# Mutating a helical minibinder against a DUF2118 protein

The target is a DUF2118 domain-containing protein from Thermoprotei. Its site consists mostly of strands, with neighboring loops and a little helix, and presents aromatic, aliphatic, polar and charged side chains.

Target sequence: MVLRMSETNPYNYPQIYVEEDKDKIDPGSKVIFEKNDRTFCLVKYDREEVFKGNVVKRLFASKPYETAYEEIVDLEKAEITKSFIVYAPKRKTYILVEKGSNVQLLDIVGLKIFLAIEEGDRVKEGDIIGYQVTGKFEVRNIISNGEGVVAYIGTVFEEIQHYIVVLVGEENVREINVTEC

The starting binder, 71 residues in three helices: QDELEELKREIKEIFKKLFQAVNKMSGESRIKVTKIIKKLLDIFGPGFRSHNLAALKEILKELSEVIEILI

Predicted starting complex, target first:
Amino acid sequence: MVLRMSETNPYNYPQIYVEEDKDKIDPGSKVIFEKNDRTFCLVKYDREEVFKGNVVKRLFASKPYETAYEEIVDLEKAEITKSFIVYAPKRKTYILVEKGSNVQLLDIVGLKIFLAIEEGDRVKEGDIIGYQVTGKFEVRNIISNGEGVVAYIGTVFEEIQHYIVVLVGEENVREINVTEC
Amino acid sequence: QDELEELKREIKEIFKKLFQAVNKMSGESRIKVTKIIKKLLDIFGPGFRSHNLAALKEILKELSEVIEILI
């Protein structure tokens, strides 16, 4: 994604933070930690400072956005395997999805794809969620065969365009407030 | 910076309108416009190299001209 190589404001792009052990997080990386009172803090990771004076319930480590599906979802079971937080730039909100949530997966493959959906969007079965252009210059609608809120859009890097869209039922979507601490 | 993101979103909305318009077209006109859309999408999507407002404004101008042709 050449567009992302040029970013000057990270809040114009989606971000993902995946639940991780305190010992596996690189010092100086971005993390969100959850306090015992269910509040969330975004910081640069310094293990001593994070645990000094705080009761830390969970840590969510920043991960490369496009390929995070490899860590967070079982593609065969359509089930979330690690809790994660996505920053949705369109809505300017953070969305928390818990481990064990059942999801619907949209597998979108094509030569040239234009996605009309973004993180935080609500999708119903039958909605047009994008368009593709074929090698014969034909336009085809991309139709959702699932429903829910778009929690994450992953990219499988290969010769053709390939996206994995994670749809989460509204009852499993939690908008949270994240404070820079 | 916010100008850059706003311009990118404006360009995305224009692409959406162009695809909607193409869906209502047929024959040679549909193919001709689809070829133009693919060229512009190749520039905007994978391989898009510009970080500056001038380049995005030029893409927007080209997209707007395509819309005017459709009208």

Every structure and binding outcome here comes from computation rather than experiment. Each candidate is made from the current lead, the best design so far, and compared with it; mutated positions always belong to the binder.

1. Is affinity likely to rise or fall with F to L at position 15 and H to N at position 51? F15, in the first helix, rests on the target's F114, while H51, in the third, has no steady target contact. Probably neither: predicted affinity holds, and the starting design stays. L15 still meets F114 and N51 finds no partner, suggesting that leucine can supply the nonpolar surface needed at position 15.

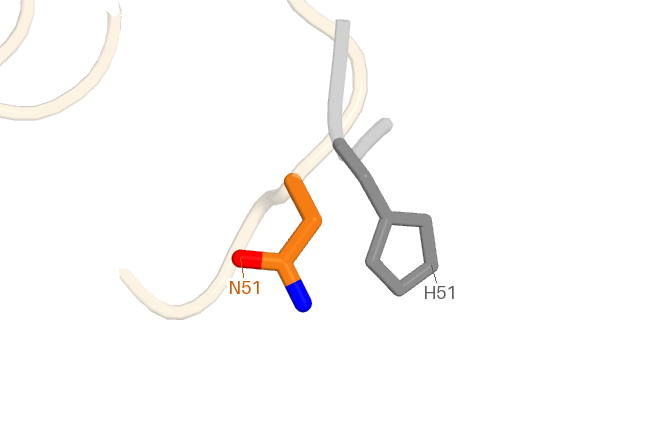
H to N at position 51, with the old binder overlaid on the new pose; old side chains are gray, new ones orange and target residues blue, though none is near enough to appear here. In every panel, a dashed line is a polar contact in that particular model; the text follows the consensus of the predictions, so the two can differ.

2. Is binding lost with E to F at position 5, where the first helix only grazes the target's N12? No, the model predicts a gain, and this candidate becomes the current lead. F5 lies against the target's N12 and P89. An aromatic ring plausibly suits proline's nonpolar ring better than a charged glutamate does.

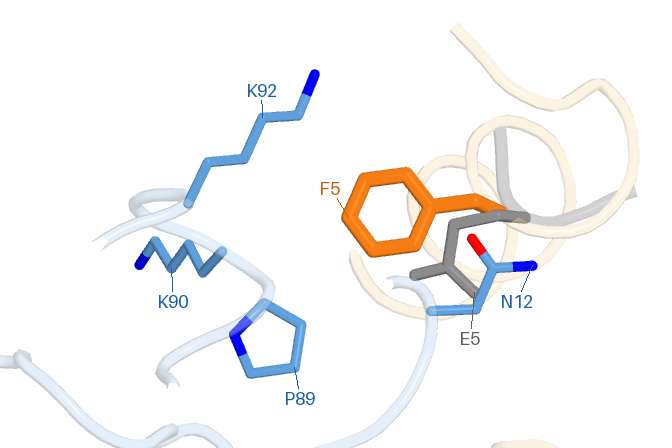
E to F at position 5, with the target's N12, P89, K90 and K92.

3. What do K to M at position 38 and R to N at position 49 do to the interaction? K38, in the second helix, lies against the target's V133 and F137, and the loop residue R49 against its Y13. They loosen it in the model, so both are dropped. M38 keeps those partners and adds the target's K112, but N49 leaves Y13, and the binder's R9 and L41 lose packing against K90 and K112, respectively. These losses may outweigh the gains, though neither mutation can be singled out.

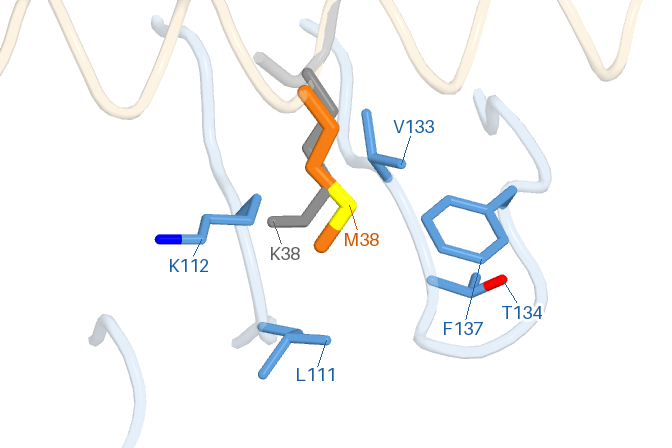
K to M at position 38, with target residues including K112, V133 and F137.

4. Imagine F to M at position 48 and R to Q at position 49, replacing loop residues that both lean on the target's Y13: how would affinity compare? It is predicted to be comparable, and the current lead stands. M48 has no steady partner and Q49 only brushes the target's E66, so this loop's hold on Y13 seems to contribute little.

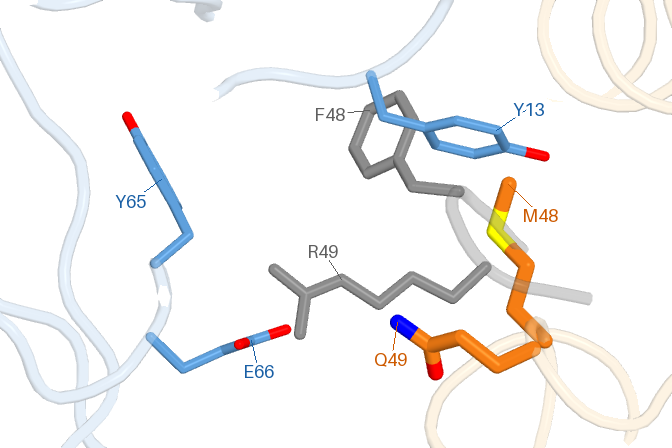
F to M at position 48 and R to Q at position 49, with the target's Y13, Y65 and E66.

5. Do L to E at position 4 and N to L at position 23 leave binding unchanged? At opposite ends of the first helix, L4 skims the target's N12 and Y13, and N23 hydrogen-bonds to its N141. No, predicted binding goes up, and both are carried forward. E4 hydrogen-bonds to Y13, while L23 settles against the target's Y131 and V139. The new polar bond, the wider hydrophobic contact or both could be responsible.

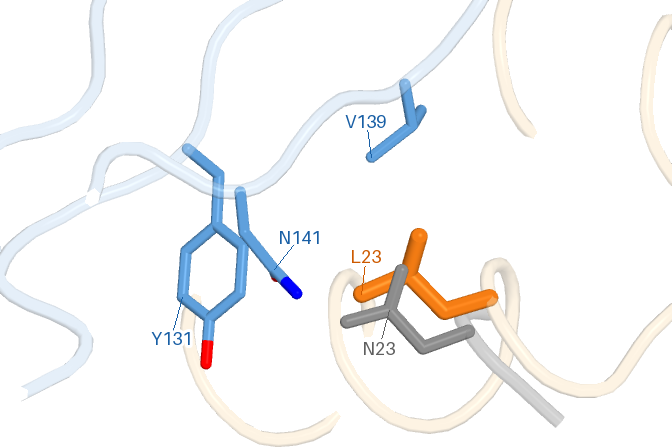
N to L at position 23, with the target's Y131, V139 and N141.

6. Would Q to S at position 1, G to Q at position 45 and N to D at position 52 be worth keeping? The first two sit in loops and the last in the third helix, all without steady target contacts. Not especially: computed binding barely changes, and the current lead stays. Q45 hydrogen-bonds to the target's Q161, but such a bond may do little more than replace bonds to water.

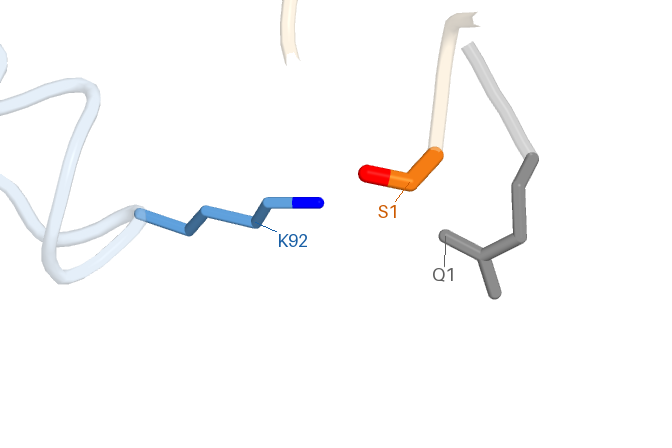
Q to S at position 1, with the target's K92.

7. Should we expect more or less affinity from K to G at position 8 and F to W at position 19? In the first helix, K8 hydrogen-bonds to the target's Y13, and F19 nestles among its F114, Y131, V133 and V139. Far less is predicted, and the candidate is discarded. No reliable bound arrangement emerges, so there are no new contacts to interpret. Tryptophan may be too bulky here, or glycine may destabilize the helix.

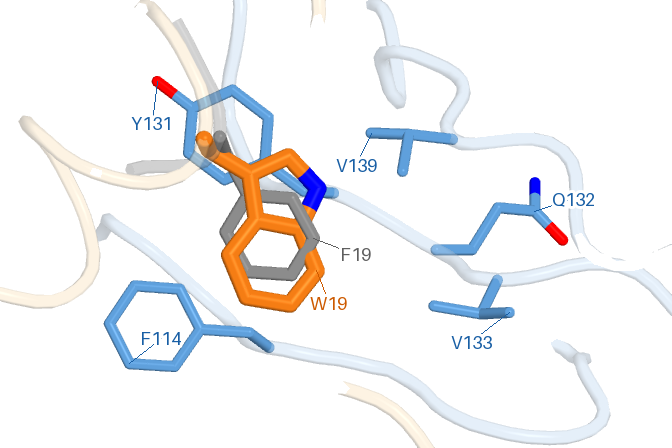
F to W at position 19, with target residues including F114, Y131, V133 and V139.

8. With R to K at position 9, F to M at position 15 and F to Y at position 19, is binding lost? R9, also in the first helix, touches the target's K90 and forms a salt bridge with its E118; both phenylalanines meet the patch around its F114. Yes, predicted binding declines sharply, and none is kept. K9 has no steady partner, M15 retains F114, and Y19 loses the target's V133. The missing salt bridge and a hydroxyl in nonpolar surroundings are both plausible causes.

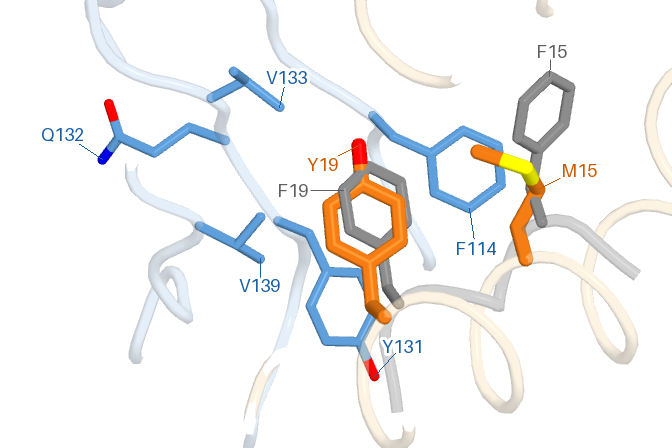
F to M at position 15 and F to Y at position 19, with target residues including F114, Y131, V133 and V139.

9. What happens to the interaction with F to V at position 19 and K to W at position 38? F19 spans the target's F114, Y131, V133 and V139, while K38 meets its V133 and F137. The modelled interaction loosens greatly, so the current lead stands. V19 reaches only Y131, and the binder's R9 loses its contacts, although W38 adds the target's L111 and K112. Valine is probably too small for the patch, but tryptophan may share the blame.

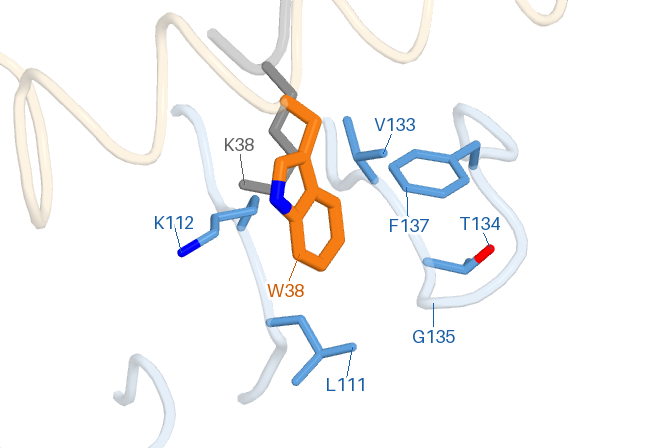
K to W at position 38, with target residues including L111, K112, V133 and F137.

10. Suppose we make I to T at position 31, G to Q at position 45 and R to K at position 49: how would affinity compare? I31 sits in the second helix and the others in the following loop, none now in steady contact with the target. Predicted affinity is higher, and this becomes the current lead. T31 just grazes the target's F137, while Q45 and K49 have no steady partners. The binder's K38 gains the target's K112, but its E4 loses the bond to Y13 and its K12 a salt bridge to E118. These contacts do not clearly explain the gain.

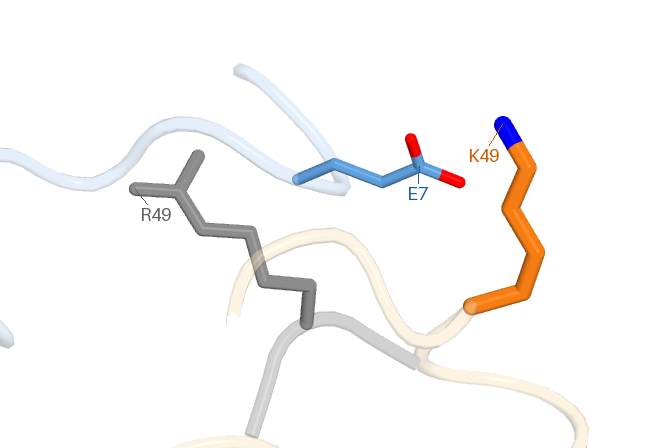
R to K at position 49, with the target's E7 and the old binder overlaid on the new pose.

11. Does binding stay the same with F to V at position 5 and L to I at position 23? F5 rests on the target's N12 and P89, and L23 on its Y131 and V139. No, computed binding falls steeply, and both are rejected. V5 no longer reaches P89, whereas I23 keeps both partners. The lost proline contact may matter, as may introducing two beta-branched residues, which tend to suit helices less well.

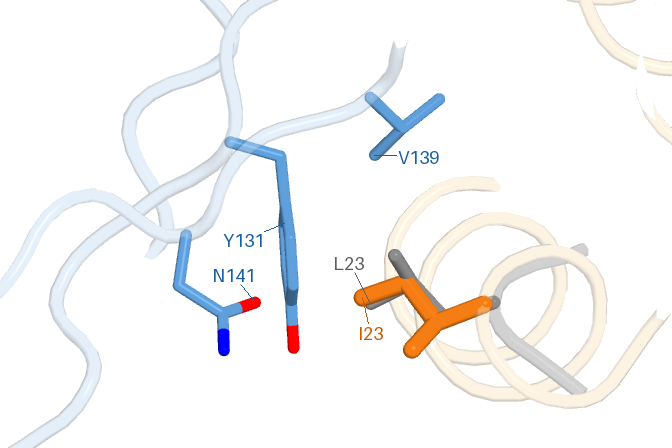
L to I at position 23, with the target's Y131, V139 and N141.

12. If we adopt Q to S at position 1, I to L at position 37 and L to Q at position 56, are they worth keeping? The old residues, at the chain's start and in the second and third helices, make no steady target contact. No, predicted binding declines. Yet S1 gains a backbone hydrogen bond with the target's N12, the binder's Q45 bonds to I113 and Q161, and its K12 regains E118. Perhaps the helix mutations disturb the binder's own packing.

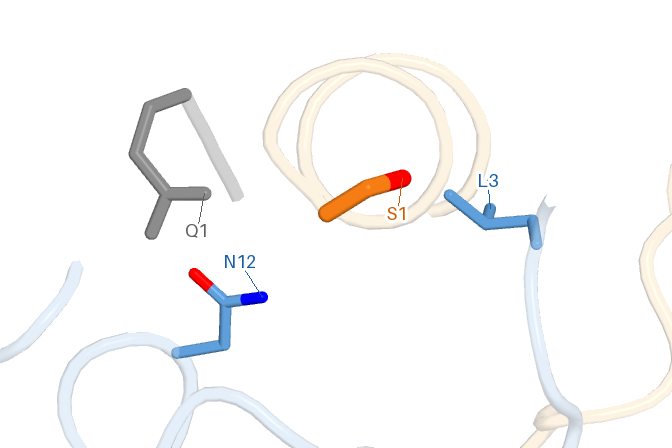
Q to S at position 1, with the target's L3 and N12 and the old binder overlaid on the new pose.

13. Are F to Y at position 5 and L to D at position 41 likely to raise or lower affinity? F5 covers the target's N12 and P89, and L41, in the second helix, touches its K112 and F114. A large loss is predicted, and the current lead stays. Y5 keeps both partners, while D41 trades its packing for a salt bridge with K112. Placing a charge beside F114 is the likelier culprit, though it is not tested alone.

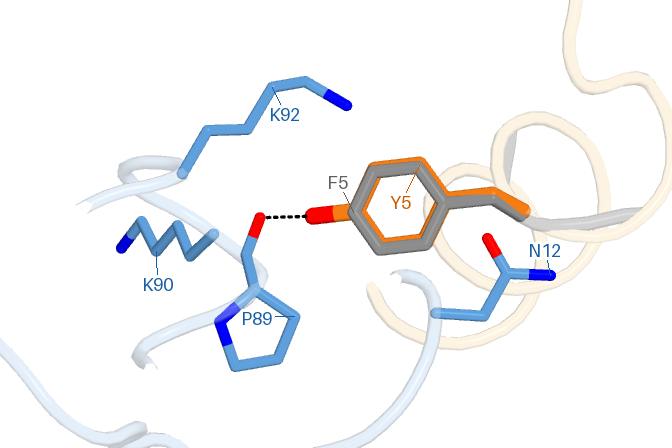
F to Y at position 5, with the target's N12, P89, K90 and K92.

14. Is binding lost with just N to D at position 52, a third-helix site with no steady target partner? No, it is preserved in the model, and the current lead is retained. D52 finds no partner either, so the added charge probably lies too far from the target to matter.

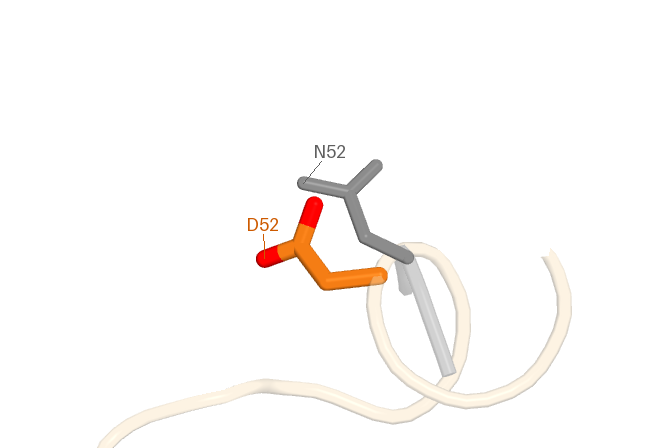
N to D at position 52, with no target residue near enough to draw.

15. What do A to E at position 54 and L to Q at position 56 do to the interaction? Both old residues lie in the third helix without steady target contact. The predicted interaction loosens, and neither is kept. The new residues also lack partners, and the binder's E4 and Q45 actually gain hydrogen bonds to the target, so contacts do not explain the decline. Both candidates carrying Q56 fare worse, hinting that L56 supports the fold, though neither isolates it.

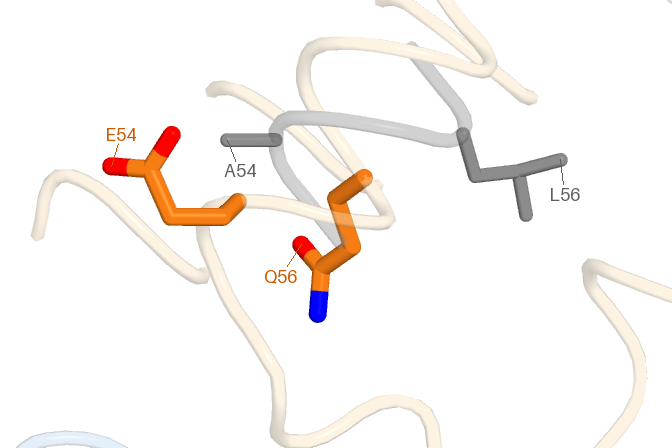
A to E at position 54 and L to Q at position 56, with the old binder overlaid on the new pose and no target residue near enough to draw.

The best design overall is candidate 10, predicted to bind far better than the start, with a confidently modelled interface. It carries L to E at position 4, E to F at position 5, N to L at position 23, I to T at position 31, G to Q at position 45 and R to K at position 49.

Final sequence: QDEEFELKREIKEIFKKLFQAVLKMSGESRTKVTKIIKKLLDIFQPGFKSHNLAALKEILKELSEVIEILI

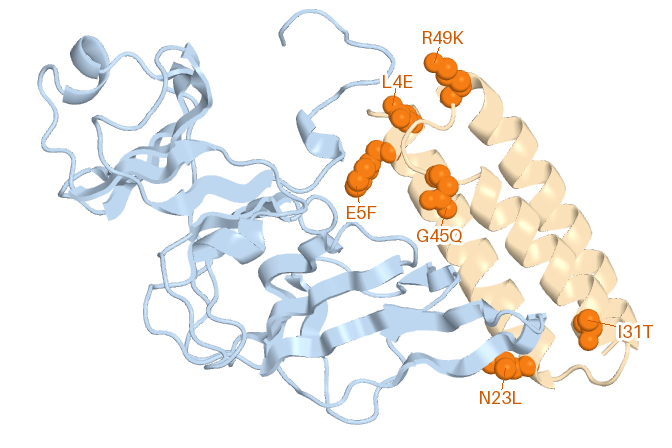
The final complex, with the target pale blue, the binder pale orange and side chains that differ from the start as orange spheres.

So what does this target want? The predictions favor nonpolar cover over its F114, Y131, V133, F137 and V139. The binder's F19 sits at the center, supported by F15, V22, L23 and L41, along with T34 and the long stems of K35 and K38. Position 15 appears to accept leucine, whereas every candidate replacing F19 fares far worse, always with other mutations present. At the edges, the models favor phenylalanine at position 5 against the target's P89, and the best design retains salt bridges from R9 to the target's E118 and from D42 to its K112.

The predictions argue, with the caution due to combined mutations, against resizing F19 or making it more polar, shrinking F5, charging position 41 or making L56 polar. They also give little reason to pursue extra hydrogen bonds for their own sake, since several candidates gain them with no rise in predicted affinity.